A binder for this site on the YbjN domain-containing protein from Arthrobacter faces a surface of mixed chemistry. The helices present a cluster of aspartates close to a lysine and an arginine, while the neighbouring loops offer backbone groups, more charges and a tryptophan. A charged side chain that suits one patch can easily end up beside a like charge in the next.

Target sequence: MTPDEPRDPAPPLDGGQGLKNALRRVFDAQIPNYGDYNLVYAARHAGRGEAVTADTGYVIGYRWKPVELMIAPVDLTAITSAGVPVEVNMTNLAHALQWDDDDSYEVGTSTGRAFRFGVSEAPVLDIGPGSPLRLAQDDDVTDFRAFMESFISMA

Starting minibinder, 63 residues: PREFERVEMTHEEARRRLAELHRIAAEAGGREDEIAKAKAIRLRIRIRDRPESEPVYAWLEEP

The two are predicted to dock like this:
């Protein structure tokens, strides 16, 4: 029995800034830049024939100048990368739209990649071994929706 | 890559700018109010997302 005192682990992720910081670290590890992107977590929407799990989605970086989306797949079980980020900008954009039935967004590239995703202000994420966490991203979603309206109008 | 004019602020400067945007939003009506609110949200996100030891960025000409 080791009586060392530090059963004072790092605070659990609380669904607030801690969870946002963890997701930011996944994005930043793959995209070497300084503060160029605002971020939002987006749930992956199943495409035709694809399975959707609650533990997958995207951290999406976006910026107004120059206009760009950076779509980084994330694995929520360990809060790690789930694939190579994809840049979408005005030179490689094939289509962008918002679906009327569920307000999800879809963007496709000239290389044939397509991403469909939804955002919500307070999604419940099932991450790691703990209880599910609610991510508070109200401001982020408000800003992202305004960005996407502009982005789609340019498409 | 395109070159865009970027402004760097300390967190103290960014918070002062945020307070000014809130003042404009409270005093202005209509469109100016809405623009100030949208800009305030964006700046608030950037202040939140940058460690205190790093600058907060804004870009000239962004909406």
């Amino acid at each position: 029995m080791t009586p060392d005192e530090p059963r004072d682990p790092a605070p659990p992720l609380d669904g607030g800034q801690g969870l946002k910081n963890a997701l930011r670290r996944v994005f930043d590890a793959q995209i070497p830049n300084y503060g160029d992107y605002n971020l939002v977590y987006a749930a992956r929407h199943a495409g035709r024939g694809e399975a959707v799990t609650a533990d997958t989605g995207y951290v999406i970086g976006y910026r107004w100048k120059p206009v760009e989306l950076m779509i980084a797949p994330v694995d929520l079980t360990a809060i790690t990368s789930a694939g190579v980020p994809v840049e979408v900008n005005m030179t490689n954009l094939a289509h962008a739209l918002q679906w009327d039935d569920d307000d999800s967004y879809e963007v496709g590239t000239s290389t044939g990649r397509a991403f469909r995703f939804g955002v919500s202000e307070a999604p419940v994420l099932d991450i790691g071994p703990g209880s599910p966490l609610r991510l508070a991203q109200d401001d982020d979603v408000t800003d992202f929706r305004a960005f996407m309206e502009s982005f789609i109008s340019m498409a | 890559p395109r070159e865009f004019e970027r402004v760097e602020m300390t967190h103290e400067e960014a918070r002062r700018r945020l307070a000014e945007l809130h003042r404009i939003a409270a005093e202005a009506g209509g469109r100016e109010d809405e623009i100030a609110k949208a800009k305030a949200i964006r700046l608030r996100i950037r202040i939140r997302d940058r460690p205190e030891s790093e600058p907060v960025y804004a870009w000239l000409e962004e909406p």

Nothing here has been tested in the lab: the structures and all effects on binding are a model's predictions.

At the start, the binder's second helix lies against the target's Asp139, Asp140 and Asp143, and its strands meet the target loops around Asp36 and Lys65. Every swap is made in the binder, and each design is built on, and compared with, the best design so far.

Swapping arginine 48 to serine is predicted to impair binding severely. In the second helix, Arg48 rests against the target's Gln17 and forms a salt bridge with its Asp140, despite the target's Lys20 nearby. With serine the model cannot place the binder reliably, perhaps because a short, neutral side chain cannot replace that bridge.

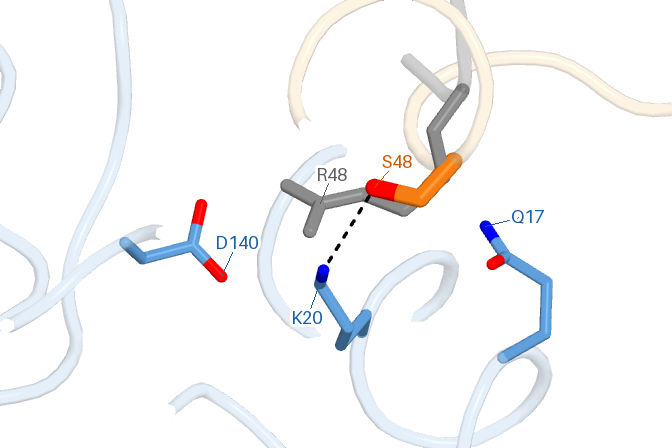
Arginine 48 (gray) to serine (orange), with the target's Gln17, Lys20 and Asp140 in blue. The close-ups each come from a single predicted structure, whose polar contacts are dashed; the text counts only contacts that most of the models share.

Changing lysine 39 to asparagine brings a predicted gain and is kept. Neither residue holds a contact with the target from this spot in the second helix, so the effect is probably indirect. Elsewhere, binder Phe4 moves from the target's Lys65 and Pro66 to its Trp64, where binder Arg2 joins it. Binder Arg46 gains a hydrogen bond to the backbone of target Gly35, while binder Trp59 leaves target Asp36.

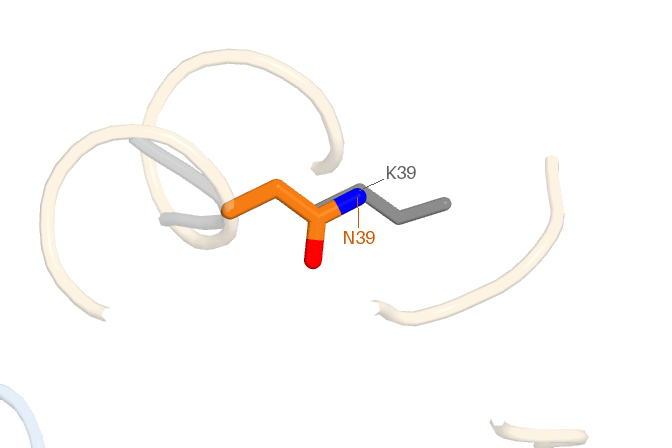
Lysine 39 to asparagine, with no target residue near enough to draw.

The design with aspartate 33 to glycine scores above the best design so far and replaces it. This position, also in the second helix, has no lasting contact with the target before or after, so the contacts do not explain the gain.

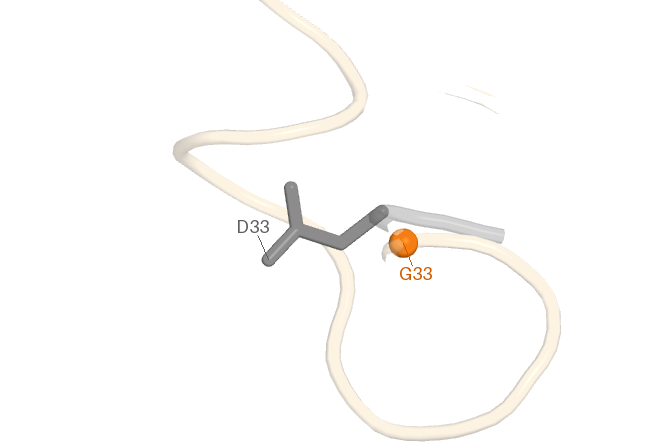
Aspartate 33 to glycine, with no target residue in range.

Arginine 48 to valine gives a predicted loss. The arginine hydrogen bonds to the target's Gln17 and pairs with its Asp140, whereas valine only grazes Gln17. As with serine, the loss of reach and positive charge is a likely cause, and Arg48 stays.

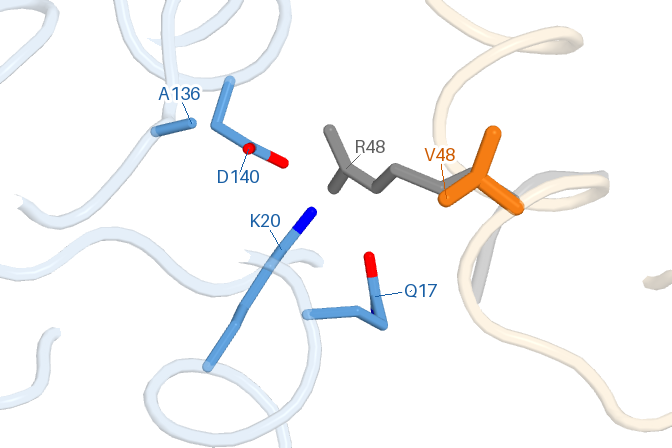
Arginine 48 to valine beside the target's Gln17, Lys20 and Asp140.

With arginine 42 to tyrosine, the design is far less likely to bind, by the model. From the second helix, Arg42 lies against the target's Trp64 and forms a salt bridge with its Asp143. Tyrosine touches that aspartate but has no charge to offer it. The disturbance appears to spread: binder Arg6 and Asp49 lose their salt bridges to target Asp36 and Lys20, respectively, and binder Arg48 no longer rests on target Gln17.

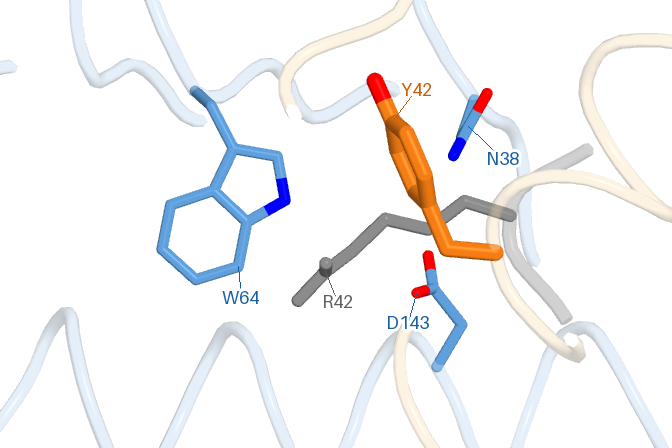
Arginine 42 to tyrosine among the target's Asn38, Trp64 and Asp143.

Swapping arginine 44 to lysine is predicted to impair binding. From this second-helix position, both side chains form a salt bridge with the target's Asp139, and lysine also leans against it, but binder Ile41 loses touch with target Thr142. Charge alone seems insufficient here, and arginine's broad guanidinium group may seat the helix better.

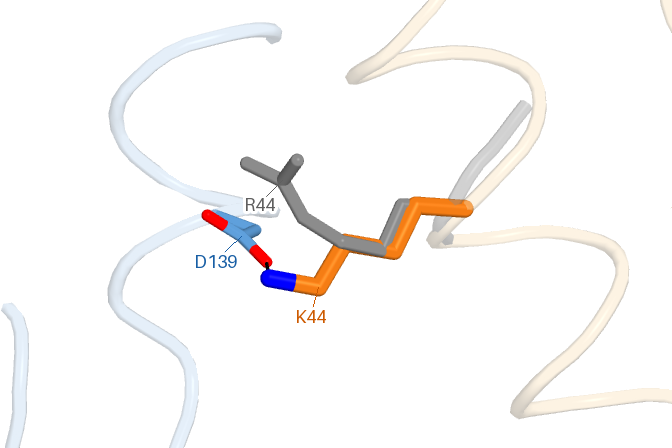
Arginine 44 to lysine next to the target's Asp139.

Tyrosine 57 to isoleucine, in the second strand, is predicted to improve binding and is carried forward. Tyrosine only brushes the target's Tyr34, and isoleucine is in similarly faint contact with its Tyr34 and Gly35. Binder Arg42 even comes away from target Trp64. The contacts offer no clear reason for the gain, though a beta-branched residue may suit the strand.

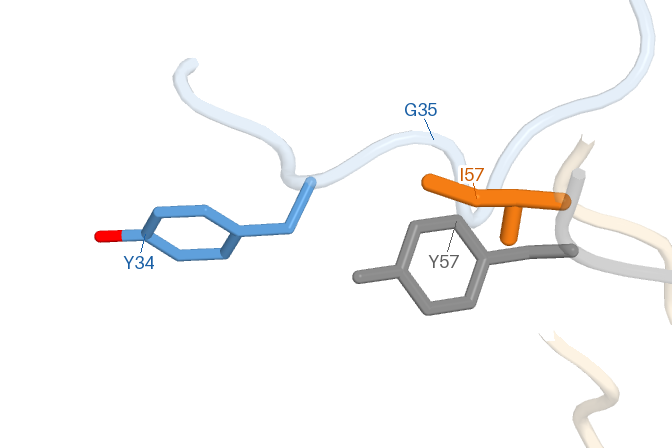
Tyrosine 57 to isoleucine near the target's Tyr34 and Gly35.

The design carrying isoleucine 45 to valine scores below the best design so far. Either residue sits against the target's Asp139 and Asp140 from the second helix. With valine, binder Trp59 gains contact with target Trp64, but binder Arg46 loses its hydrogen bond to target Asn38. Isoleucine's extra carbon may fill the space better and keep its neighbour aligned.

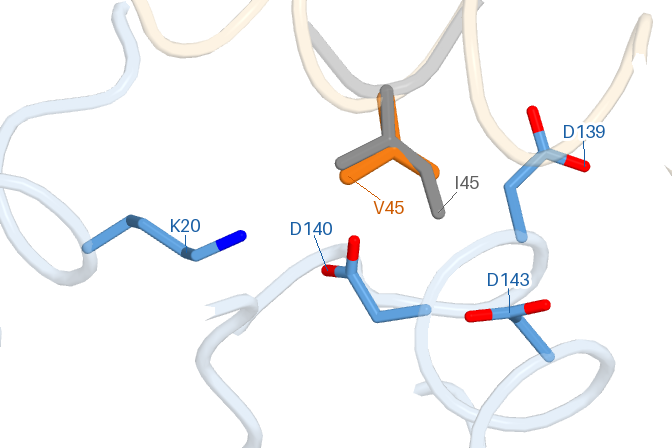
Isoleucine 45 to valine, with the target's Lys20, Asp139, Asp140 and Asp143.

Changing histidine 22 to glutamate leaves predicted binding about level, and the swap is not kept. The position is in the first helix, where neither side chain engages the target. Binder Arg42 returns to target Trp64, with no evident benefit.

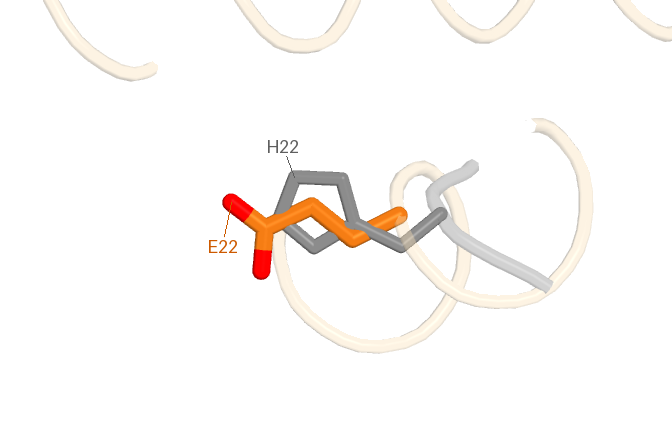
Histidine 22 to glutamate, with no target residue close enough to show.

Together, arginine 44 to valine and aspartate 49 to asparagine produce a large predicted loss. Val44 hardly reaches the target's Asp139, the arginine's salt-bridge partner. Further along the second helix, Asp49 pairs with the target's Lys20 and Arg24, while neutral Asn49 finds no stable partner. The binder shifts, and its Arg48 parts from target Gln17 and Asp140. Losing these charge pairs probably loosens the helix's hold, but the two swaps' shares cannot be separated.

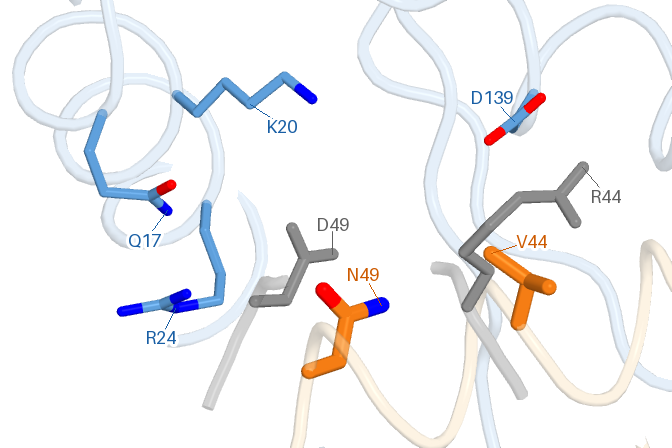
Arginine 44 to valine and aspartate 49 to asparagine, with the target's Gln17, Lys20, Arg24 and Asp139.

A design combining phenylalanine 4 to tryptophan with isoleucine 45 to lysine scores far below the best design so far. Beforehand, Phe4 in the first strand meets the target's Trp64, and Ile45 lies against its Asp139 and Asp140. Afterwards the model finds no dependable arrangement for the complex. The larger ring may not fit, or lysine may be a poor substitute for compact hydrophobic bulk even beside acids; either swap could be responsible.

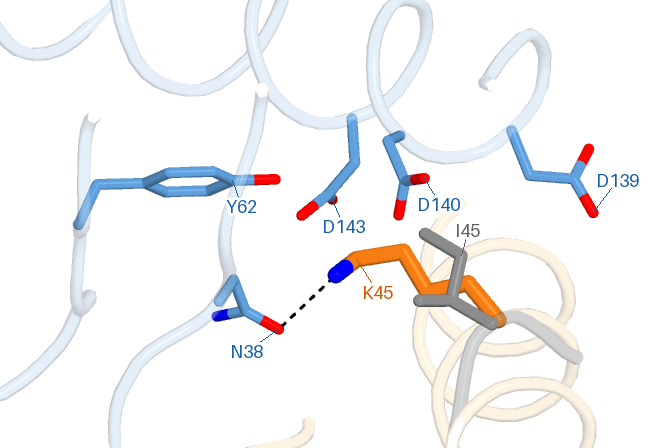
Isoleucine 45 to lysine, with target residues including Asp139, Asp140 and Asp143.

Arginine 42 to aspartate is predicted to impair binding greatly. The arginine's salt bridge to the target's Asp143 is no longer possible, and the binder's position becomes uncertain. A carboxylate facing the target's aspartate cluster would be expected to repel it.

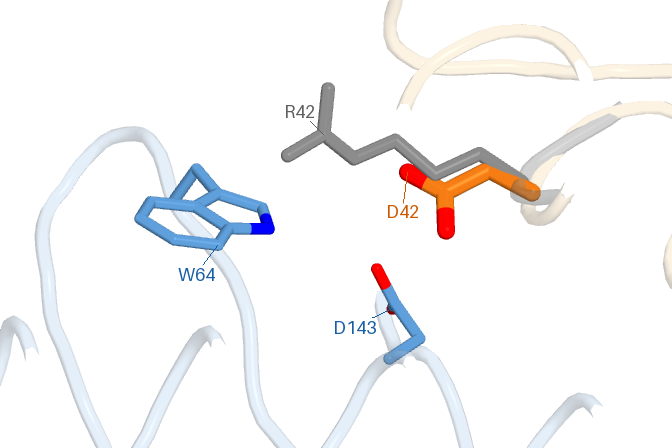
Arginine 42 to aspartate, laid onto the earlier design's pose beside the target's Trp64 and Asp143.

Swapping isoleucine 41 to tyrosine makes the design much less likely to bind, by the model. Ile41, in the second helix, fits against the target's Asp139 and Thr142. With tyrosine no convincing complex emerges, which suggests too little room for a long aromatic side chain.

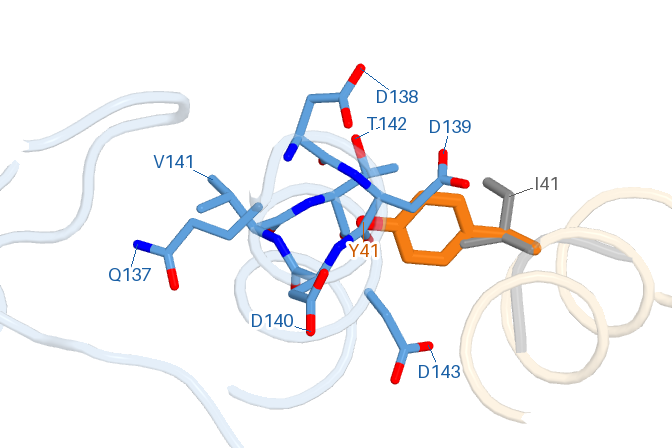
Isoleucine 41 to tyrosine, overlaid on the earlier design's pose, with the target's Gln137 through Asp143.

Isoleucine 41 to arginine also brings a large predicted loss. Arginine keeps the contacts with the target's Asp139 and Thr142 and adds a salt bridge to its Asp143, while binder Arg46 loses its hydrogen bond to target Asn38. Taken with tyrosine, this suggests that the position needs a compact nonpolar residue more than an added charge pair.

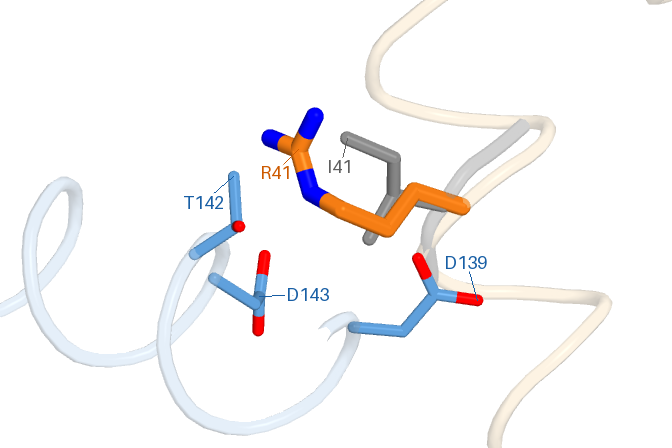
Isoleucine 41 to arginine against the target's Asp139, Thr142 and Asp143.

Pairing glutamate 3 to aspartate with arginine 46 to leucine is predicted to impair binding sharply. Arg46 reaches from the second helix to hydrogen bond with the target's Asn38 and the backbone of its Gly35 and Tyr37, which leucine's side chain cannot do. Binder Arg6 also loses its links to target Tyr34 and Asp36. In return, Asp3, at a previously unengaged loop position, pairs with target Lys65, binder Arg50 bonds to the backbone of target Gly35, and binder Arg42 meets target Trp64. Losing Arg46 is the more plausible cause, though neither swap is tested alone.

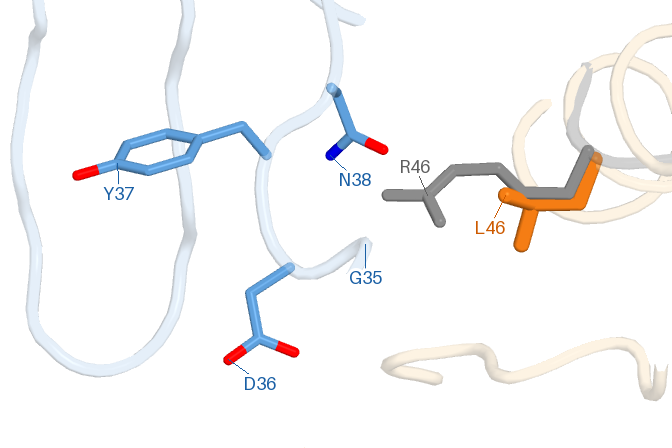
Arginine 46 to leucine, with the target's Gly35, Asp36, Tyr37 and Asn38.

Combining arginine 48 to lysine with tryptophan 59 to glutamate gives a predicted gain, and both swaps are kept. Lys48 forms its salt bridge with the target's Asp139 instead of Asp140, holds target Gln17 through a backbone hydrogen bond, and is no longer close to target Lys20. In the second strand, Trp59 simply leans on target Lys65, whereas Glu59 lies against the target's Arg63 and Trp64 and hydrogen bonds to its Asn38 and the backbone of its Trp64 and Lys65.

Binder Phe4 and Arg6 also gain hydrogen bonds to target Lys65. Arg6 gives up target Tyr34, binder Ile41 leaves target Thr142, and binder Asp49 sits less snugly against target Arg24. Reduced repulsion at position 48 and polar bonding at position 59 could both help, but neither can be credited alone.

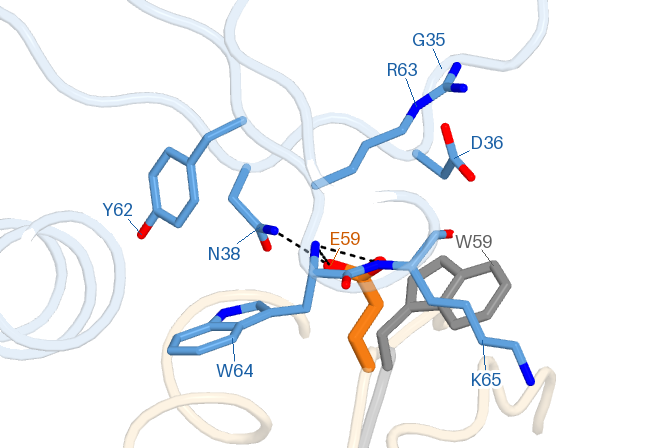
Tryptophan 59 to glutamate, with target residues including Asn38, Arg63, Trp64 and Lys65.

On this new background, arginine 42 to tyrosine again scores far below the best design so far. Arg42 here lies against the target's Trp64 and pairs with its Asp143, and with tyrosine the model cannot settle on a placement. Every replacement tried at this position removes the positive charge, which points to that salt bridge as an anchor.

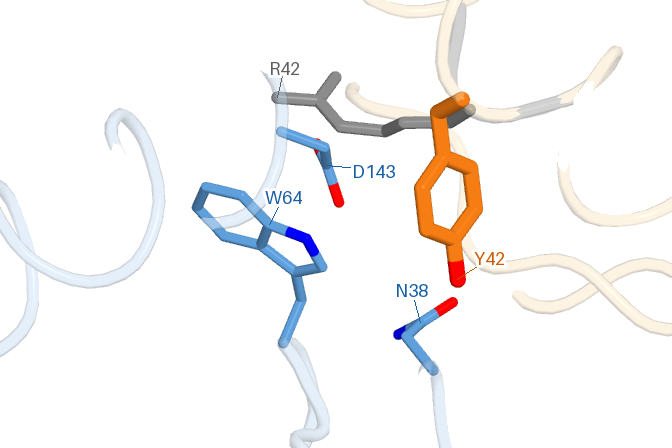
Arginine 42 to tyrosine, superimposed on the earlier design's pose, with the target's Asn38, Trp64 and Asp143.

The best design overall carries aspartate 33 to glycine, lysine 39 to asparagine, arginine 48 to lysine, tyrosine 57 to isoleucine and tryptophan 59 to glutamate. It scores far above the start, and the model is confident of its interface.

Final sequence: PREFERVEMTHEEARRRLAELHRIAAEAGGREGEIAKANAIRLRIRIKDRPESEPVIAELEEP

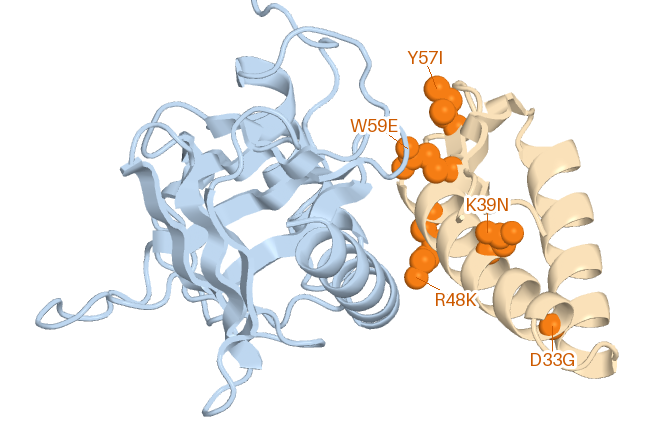
The whole final complex, with the target in pale blue, the binder in pale orange and the side chains that differ from the start as orange spheres.

The predictions favor a binder whose second helix answers the target's aspartates with well-placed positive charges: arginine at 42 for target Asp143, arginine over lysine at 44 for target Asp139, and a long basic side chain at 48. Between these, binder positions 41 and 45 do best with isoleucine. On the less direct evidence of paired swaps, the model also favors binder Asp49 facing the target's Lys20 and Arg24, binder Arg46 bonding to the target backbone at Gly35 and Tyr37, and binder Phe4 and Glu59 meeting the target loop at Trp64 and Lys65. The binder's Gly33, Asn39 and Ile57 are preferred despite little or no direct contact.

The predictions argue against neutral or acidic residues at binder position 42, short neutral ones at 48, long or bulky ones at 41, and trimming the side chain at 45. They also caution against removing the charged groups at 46 and 49, and against assuming that any added positive charge helps simply because the target's aspartates are near.